# Fitting a helical minibinder to a DUF3575 protein

The target is a DUF3575 domain-containing protein from Bacteroidota.

Target sequence: MMKKTIAIVALIATAFGTKAQNIEIKTNPFGMAAGAYNITGEYILPDFGNRTLLFSAWYNSQDFQDWFWTERDGGLSIGYRQYFNPREDKGVFLGLTSRYILNTQNYGGYYDYDQFGNYTYFPGTGSYSDDYLSIGFVGGYKYVYNDKISVEGFLGMGRIGWSEHEDSWAPAEFIGGFNFGYRF

The site is a largely hydrophobic stretch of β-strands with adjoining loops. The binder has 68 residues and meets it with two helices.

Starting binder: KEKLLENKILNKIVIILFVSFVSKFYKDYFGDEDYRKFSFLLLRFLLKFNEFNYEKAEEEEEEEEEEQ

The predicted pose of the binder on its target:
Amino acid sequence: MMKKTIAIVALIATAFGTKAQNIEIKTNPFGMAAGAYNITGEYILPDFGNRTLLFSAWYNSQDFQDWFWTERDGGLSIGYRQYFNPREDKGVFLGLTSRYILNTQNYGGYYDYDQFGNYTYFPGTGSYSDDYLSIGFVGGYKYVYNDKISVEGFLGMGRIGWSEHEDSWAPAEFIGGFNFGYRF
Amino acid sequence: KEKLLENKILNKIVIILFVSFVSKFYKDYFGDEDYRKFSFLLLRFLLKFNEFNYEKAEEEEEEEEEEQ
Repeated sequence: MMKKTIAIVALIATAFGTKAQNIEIKTNPFGMAAGAYNITGEYILPDFGNRTLLFSAWYNSQDFQDWFWTERDGGLSIGYRQYFNPREDKGVFLGLTSRYILNTQNYGGYYDYDQFGNYTYFPGTGSYSDDYLSIGFVGGYKYVYNDKISVEGFLGMGRIGWSEHEDSWAPAEFIGGFNFGYRF
Repeated sequence: KEKLLENKILNKIVIILFVSFVSKFYKDYFGDEDYRKFSFLLLRFLLKFNEFNYEKAEEEEEEEEEEQ
């Protein structure tokens, strides 16, 4: 876990370091407080200033997973944003996002009956990865203070397009967040 | 001003693609009839909002040119 996380963070940092002047780095502080550690980079495309690419990574601590009853370990995403402001990457925006979700499932258990009608549940042993891809859309708003600090919120929905072991039983998922960012 | 028009056209194309994606998502959940009405309304709204933002930017460029 730590080696993969460090490598992912290093790769993301290296990609953003080459274009620092057009980069915004942000985090969801509520996620951080709840144990869902996260970072997002937004790269401003140079042509018009109102189109961006987003790259996100997050990791859910065991405490977070236990508290929210989730088997998701974390994920990576790439996204695209289009701001309605003709010149700047602020204000109302629309976005498309693709997410790769790291998900760990446990093997199912079974019941065994005795001759007296009593039964015992035998939980499954072991676990397996059941990662999935999601593609979705978002809409939101970004406010920028003094050209340096941003605050944004977004809402949307996604669809599971592929999973390792079975088709989605709930093909839609909610996407939402709140980020504080620093603009270089 | 050529750059502003180019950006407006590209943004309109992005809006059309966005609505196409959202519409397919809606169709999968709500059926063929409802998604077409939803798609039409969403497309109209987003295109009008895009036009409004670009009209303001065009007016600002014209004022700047007249002041020079």

Every structure and binding effect described here is computed, and none is measured. Each variant is built on the running best, initially the starting binder, and compared with it.

## 1. D28Q and A57W

With D28Q and A57W included, the binder is predicted to underperform the running best. Gln28 gives up the aspartate's salt bridge to target Arg159. Trp57 rests against target Pro86 and Arg87, but a backbone hydrogen bond to Arg87 disappears, as does the salt bridge from binder Glu60. The added bulk probably cannot repay these polar losses.

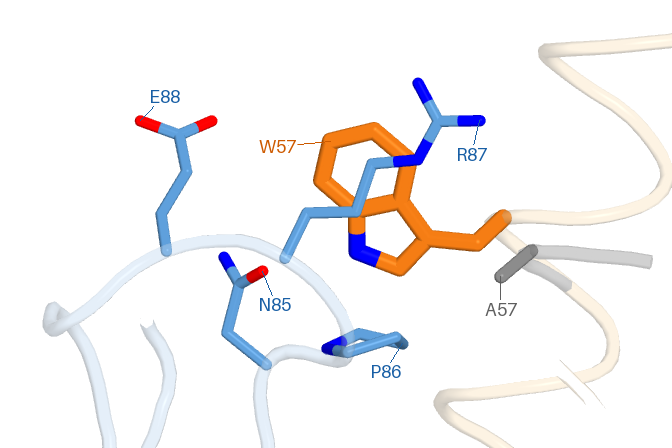
A57W, with the old side chain gray, the new one orange, and target residues including Pro86 and Arg87 blue. Only one of the repeated predictions is pictured each time, with dashes for its possible hydrogen bonds; the text follows the consensus of the predictions, so the two can differ.

## 2. N11F and F25G

If N11F and F25G are engineered in, the target is expected to find the binder a looser partner. Phe11 trades a hydrogen bond to target Gln82 for wider contact with Tyr83, Phe84 and Leu94. Gly25 abandons the target patch of Phe137, Met157, Gly158 and Ala172, and glycine may also destabilize the helix.

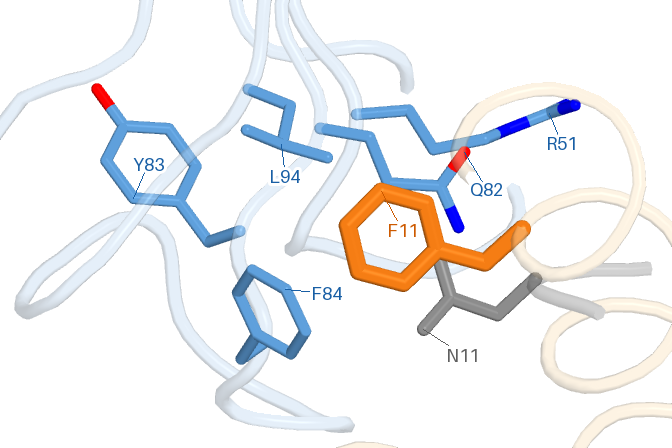
N11F beside target Gln82, Tyr83, Phe84 and Leu94.

## 3. F25E and D28Q

In the prediction, F25E and D28Q together seem unfavorable to binding. Glu25 takes over the salt bridge to target Arg159, while Gln28 hydrogen-bonds to the same arginine. These polar links apparently fail to replace the ring that covered target Phe137 and Met157.

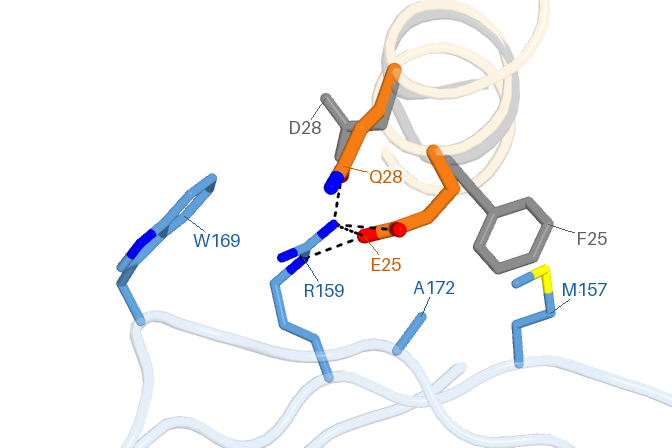
F25E and D28Q near target Met157, Arg159 and Ala172, with the old binder overlaid on the new pose.

## 4. E6I and E55K

With E6I and E55K introduced, predicted affinity holds about steady. Ile6 leans on target Phe48 as glutamate did, and binder position 55 makes no lasting target contact with either charge. Neither substitution is kept.

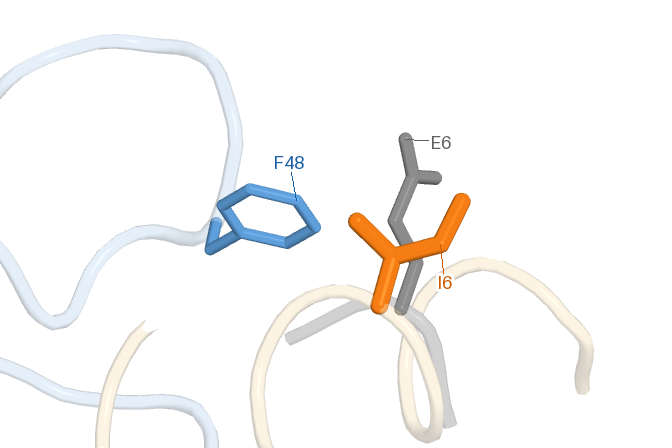
E6I next to target Phe48.

## 5. F18V and Y54M

The F18V/Y54M variant's affinity is estimated to be far lower than that of the running best. The binder cannot be placed reliably, so only the old contacts offer clues. Phe18 lay against target Leu94 and Phe137, which valine may be too short to reach. Tyr54 touched target Pro86 and hydrogen-bonded to target Asn50, a bond methionine is poorly equipped to make.

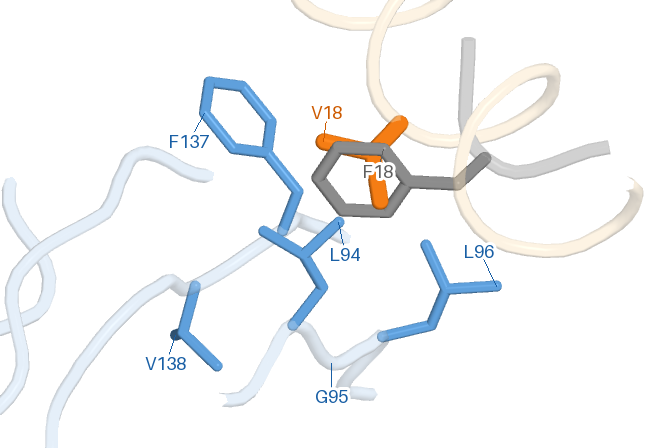
F18V with target Leu94, Leu96 and Phe137.

## 6. N7D and F25W

Given N7D and F25W, binding is expected to be greatly diminished. Asp7 gains a salt bridge to target Arg51 but loses the hydrogen bond to target Pro86's backbone, plausibly because it lacks asparagine's donor group. Trp25 retains target Met157 and Ala172 yet loses Phe137 and Gly158, so a larger ring need not cover more.

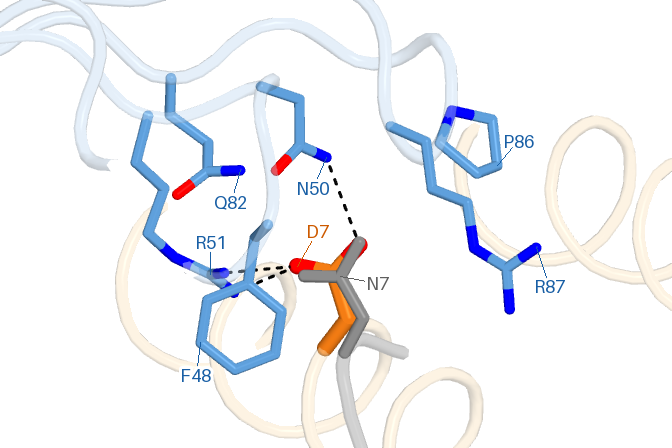
N7D among target Phe48, Asn50, Arg51 and Pro86.

## 7. F18W and F49M

With both F18W and F49M included, the binder is predicted to track the running best closely. Trp18 extends to target Gly95 and Leu96 and hydrogen-bonds to the Gly95 backbone. Met49 keeps target Phe84 but loses Val92. A gain and a loss may be cancelling, and the starting binder remains the running best.

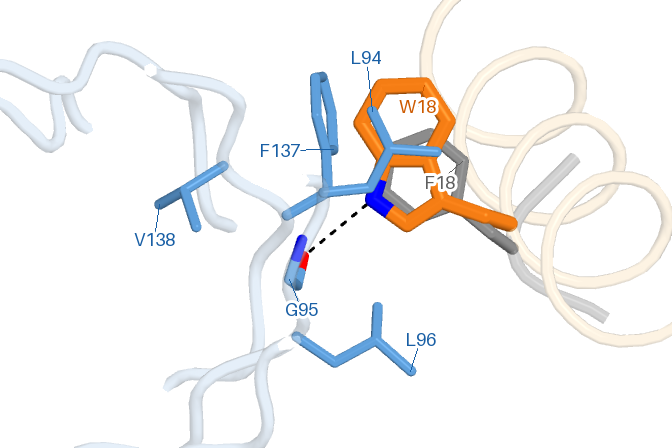
F18W beside target Leu94, Gly95, Leu96 and Phe137.

## 8. V22E and N50V

If V22E and N50V are built in, the binder is modelled as a much looser partner, with no dependable bound arrangement. Previously, binder Val22 touched target Phe137, and binder Asn50 touched target Phe84. Placing a charge against Phe137 could be costly, though the valine at position 50 may contribute too.

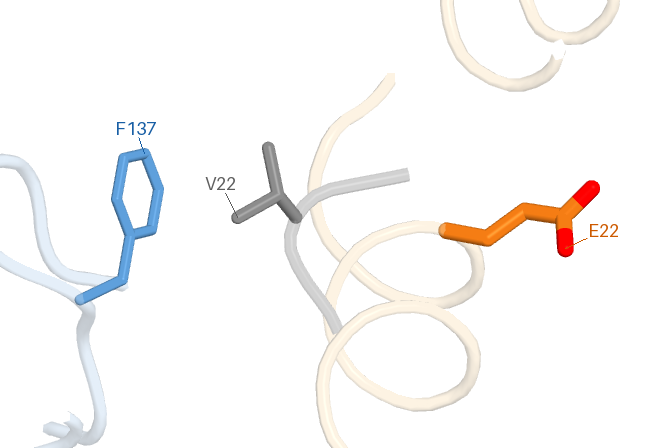
V22E near target Phe137, with the variant overlaid on the earlier design's pose.

## 9. L5K and F18W

Placed in the running best, L5K and F18W appear favorable to predicted binding. Trp18 spreads across target Leu94, Gly95, Leu96, Phe137 and Val138, with hydrogen bonds to the Gly95 and Val138 backbones. Its broad ring and NH donor seem suited to the space left by glycine's missing side chain. Lys5 has no lasting target contact, so contacts cannot explain any part it plays. Both substitutions carry forward.

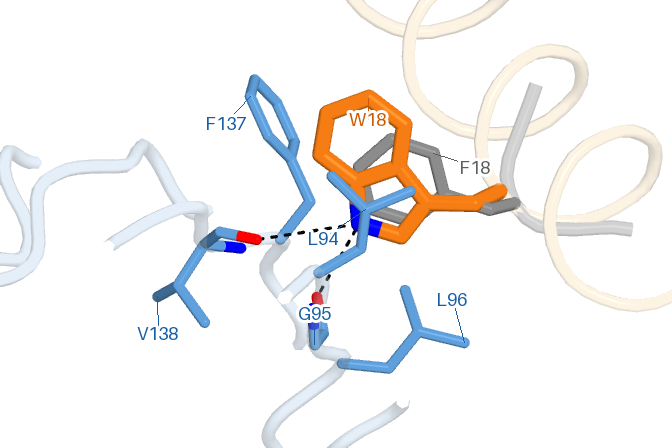
F18W with target Leu94, Gly95, Leu96, Phe137 and Val138.

## 10. K1S and F49Y

With K1S and F49Y introduced, computed affinity rises. Tyr49 meets target Phe84 and Val92 just as phenylalanine did, and binder position 1 has no steady contact before or after. Binder Lys24 now sits near the like-charged target Arg159, which would hardly help. The contacts leave the gain unexplained, but this variant becomes the running best.

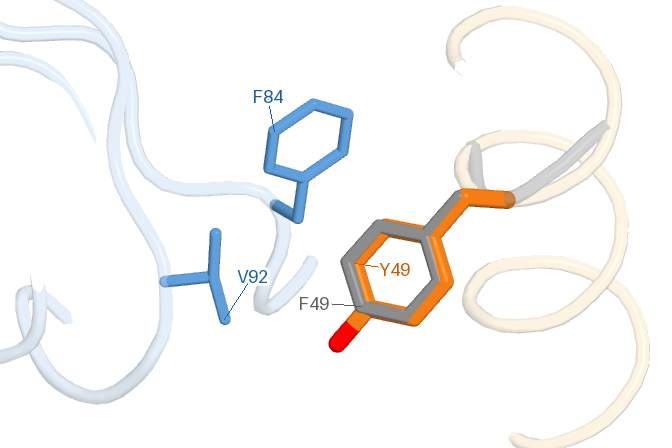
F49Y beside target Phe84 and Val92.

## 11. F21V and Y29F

The F21V/Y29F variant's affinity is estimated to be close to that of the running best. Val21 keeps target Phe137 but releases Leu96, Ile135 and Gly136. Phe29 loses the hydrogen bond to target Ala170's backbone and settles against Met157 and Ala172. New contacts from binder Val14 to target Tyr80 and binder Leu17 to target Leu96 may compensate. The running best stays unchanged.

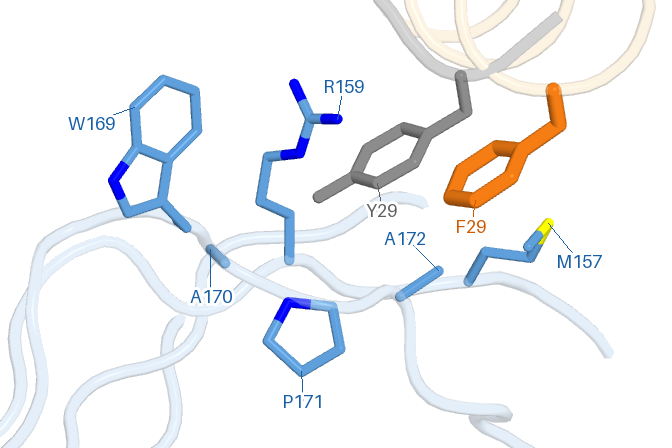
Y29F near target Met157, Arg159, Ala170 and Ala172.

## 12. W18F and N53F

Given W18F and N53F, much weaker binding is expected. Returning to Phe18 forfeits target Gly95 and Leu96, including the backbone hydrogen bond. Phe53 touches target Phe84 and Pro86 as asparagine did, while binder Asn7 loses a backbone hydrogen bond with target Arg51. The missing tryptophan is a likely cause, although this pair does not isolate it.

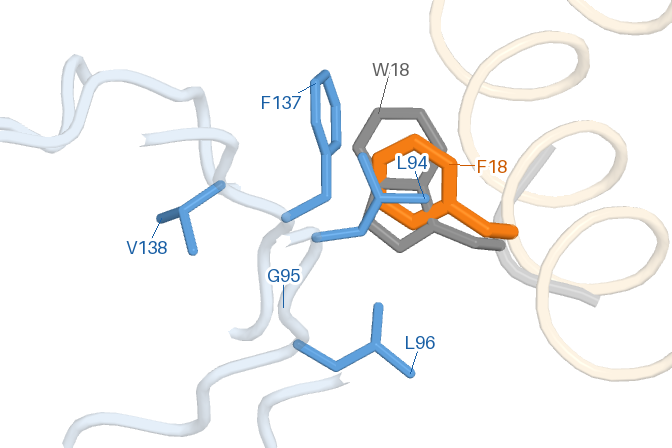
W18F beside target Leu94, Gly95, Leu96 and Phe137.

## 13. E6I and F21V

With E6I and F21V included, the binder is predicted to roughly match the running best. Ile6 only grazes target Phe48, and Val21 holds target Leu96 and Phe137 while losing Ile135 and Gly136. Both substitutions have appeared in neutral pairs before, suggesting tolerant positions. Neither is adopted.

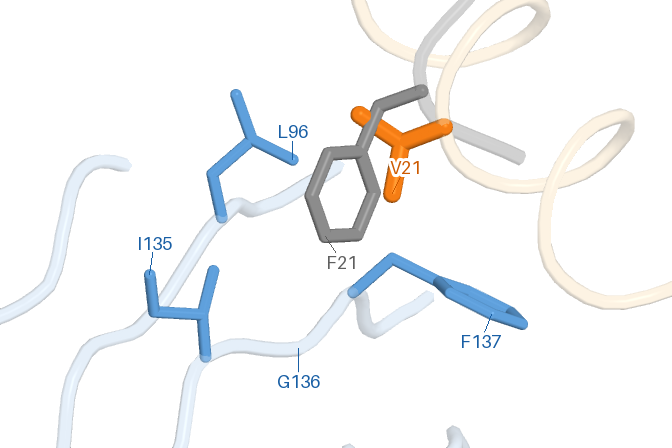
F21V with target Leu96, Ile135, Gly136 and Phe137.

## 14. L46Q and A57L

If L46Q and A57L are engineered in, the target is expected to find a far looser partner. Gln46 keeps target Phe84 and adds Leu94, but brings a polar amide to hydrophobic neighbors. Leu57 reaches target Arg87 as well as Pro86, perhaps crowding that loop. Binder Glu6 also loses target Phe48, and binder Asn7 its hydrogen bond to target Asn50.

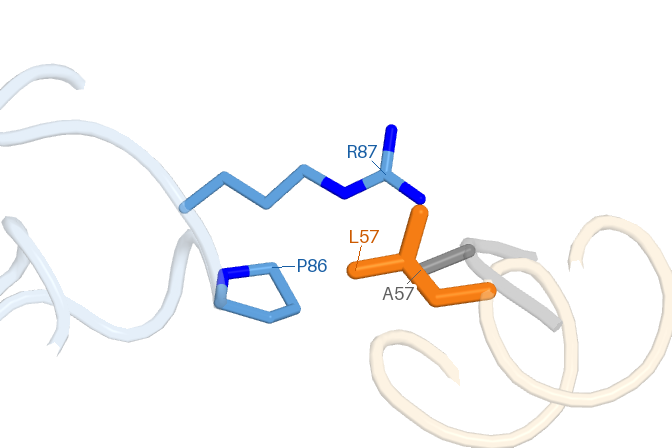
A57L next to target Pro86 and Arg87.

## 15. W18M and Y29Q

Together, W18M and Y29Q seem strongly unfavorable to modelled binding. Met18 reaches the same target residues as tryptophan, plus Tyr80, but cannot donate the hydrogen bond to Gly95. Gln29 merely brushes target Trp169, giving up Arg159, Pro171, Ala172 and the bond to Ala170. Binder Phe21 also slips off target Gly136 and Phe137. Losing either hydrogen-bonding ring could account for the drop.

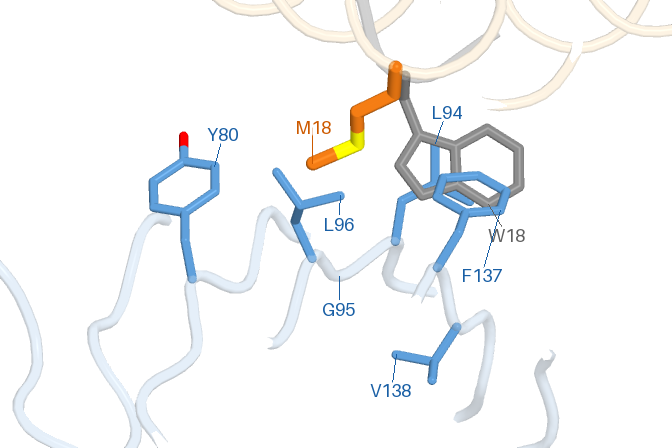
W18M among target Tyr80, Leu94, Gly95, Leu96 and Phe137.

## What this target wants

The overall best is variant 10, which carries K1S, L5K, F18W and F49Y. It is predicted to bind far better than the starting binder, with a confidently modelled interface.

Final binder: SEKLKENKILNKIVIILWVSFVSKFYKDYFGDEDYRKFSFLLLRFLLKYNEFNYEKAEEEEEEEEEEQ

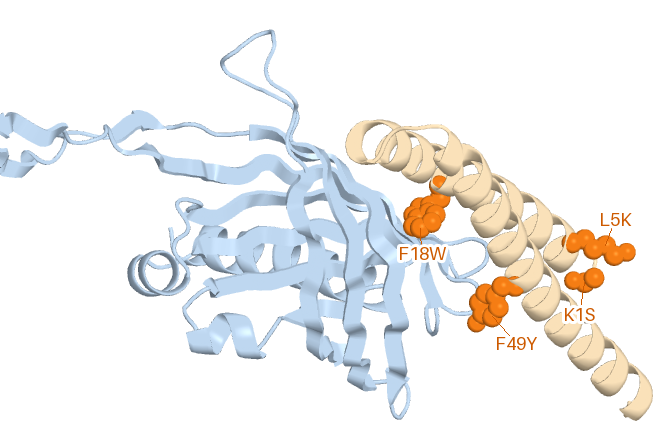
The final complex, with the target pale blue, the binder pale orange, and side chains changed from the start as orange spheres.

The predictions favor a hydrophobic, aromatic face on the binder's first helix, laid across the target's strands. They point to tryptophan at position 18, covering target Leu94, Leu96 and Phe137 while bonding to the Gly95 backbone. Binder Val22 and Phe25 continue that face toward target Met157. Polar contacts flank it: binder Asn7 and Asn11 bond to target Asn50, Arg51 and Gln82, while binder Asp28 and Tyr29 engage target Arg159 and Ala170.

On the second helix, the favored design sets Leu46 and Tyr49 against target Phe84, with Tyr54 and a small Ala57 beside target Pro86. Binder positions 6 and 21 look forgiving, and position 29 may need its ring more than its hydroxyl.

Because substitutions come in pairs, these individual preferences are inferences. With that caution, the predictions argue against shrinking binder position 18, replacing Phe25 with glycine, glutamate or tryptophan, putting charged or polar groups at positions 22 and 46, and adding bulk at position 57.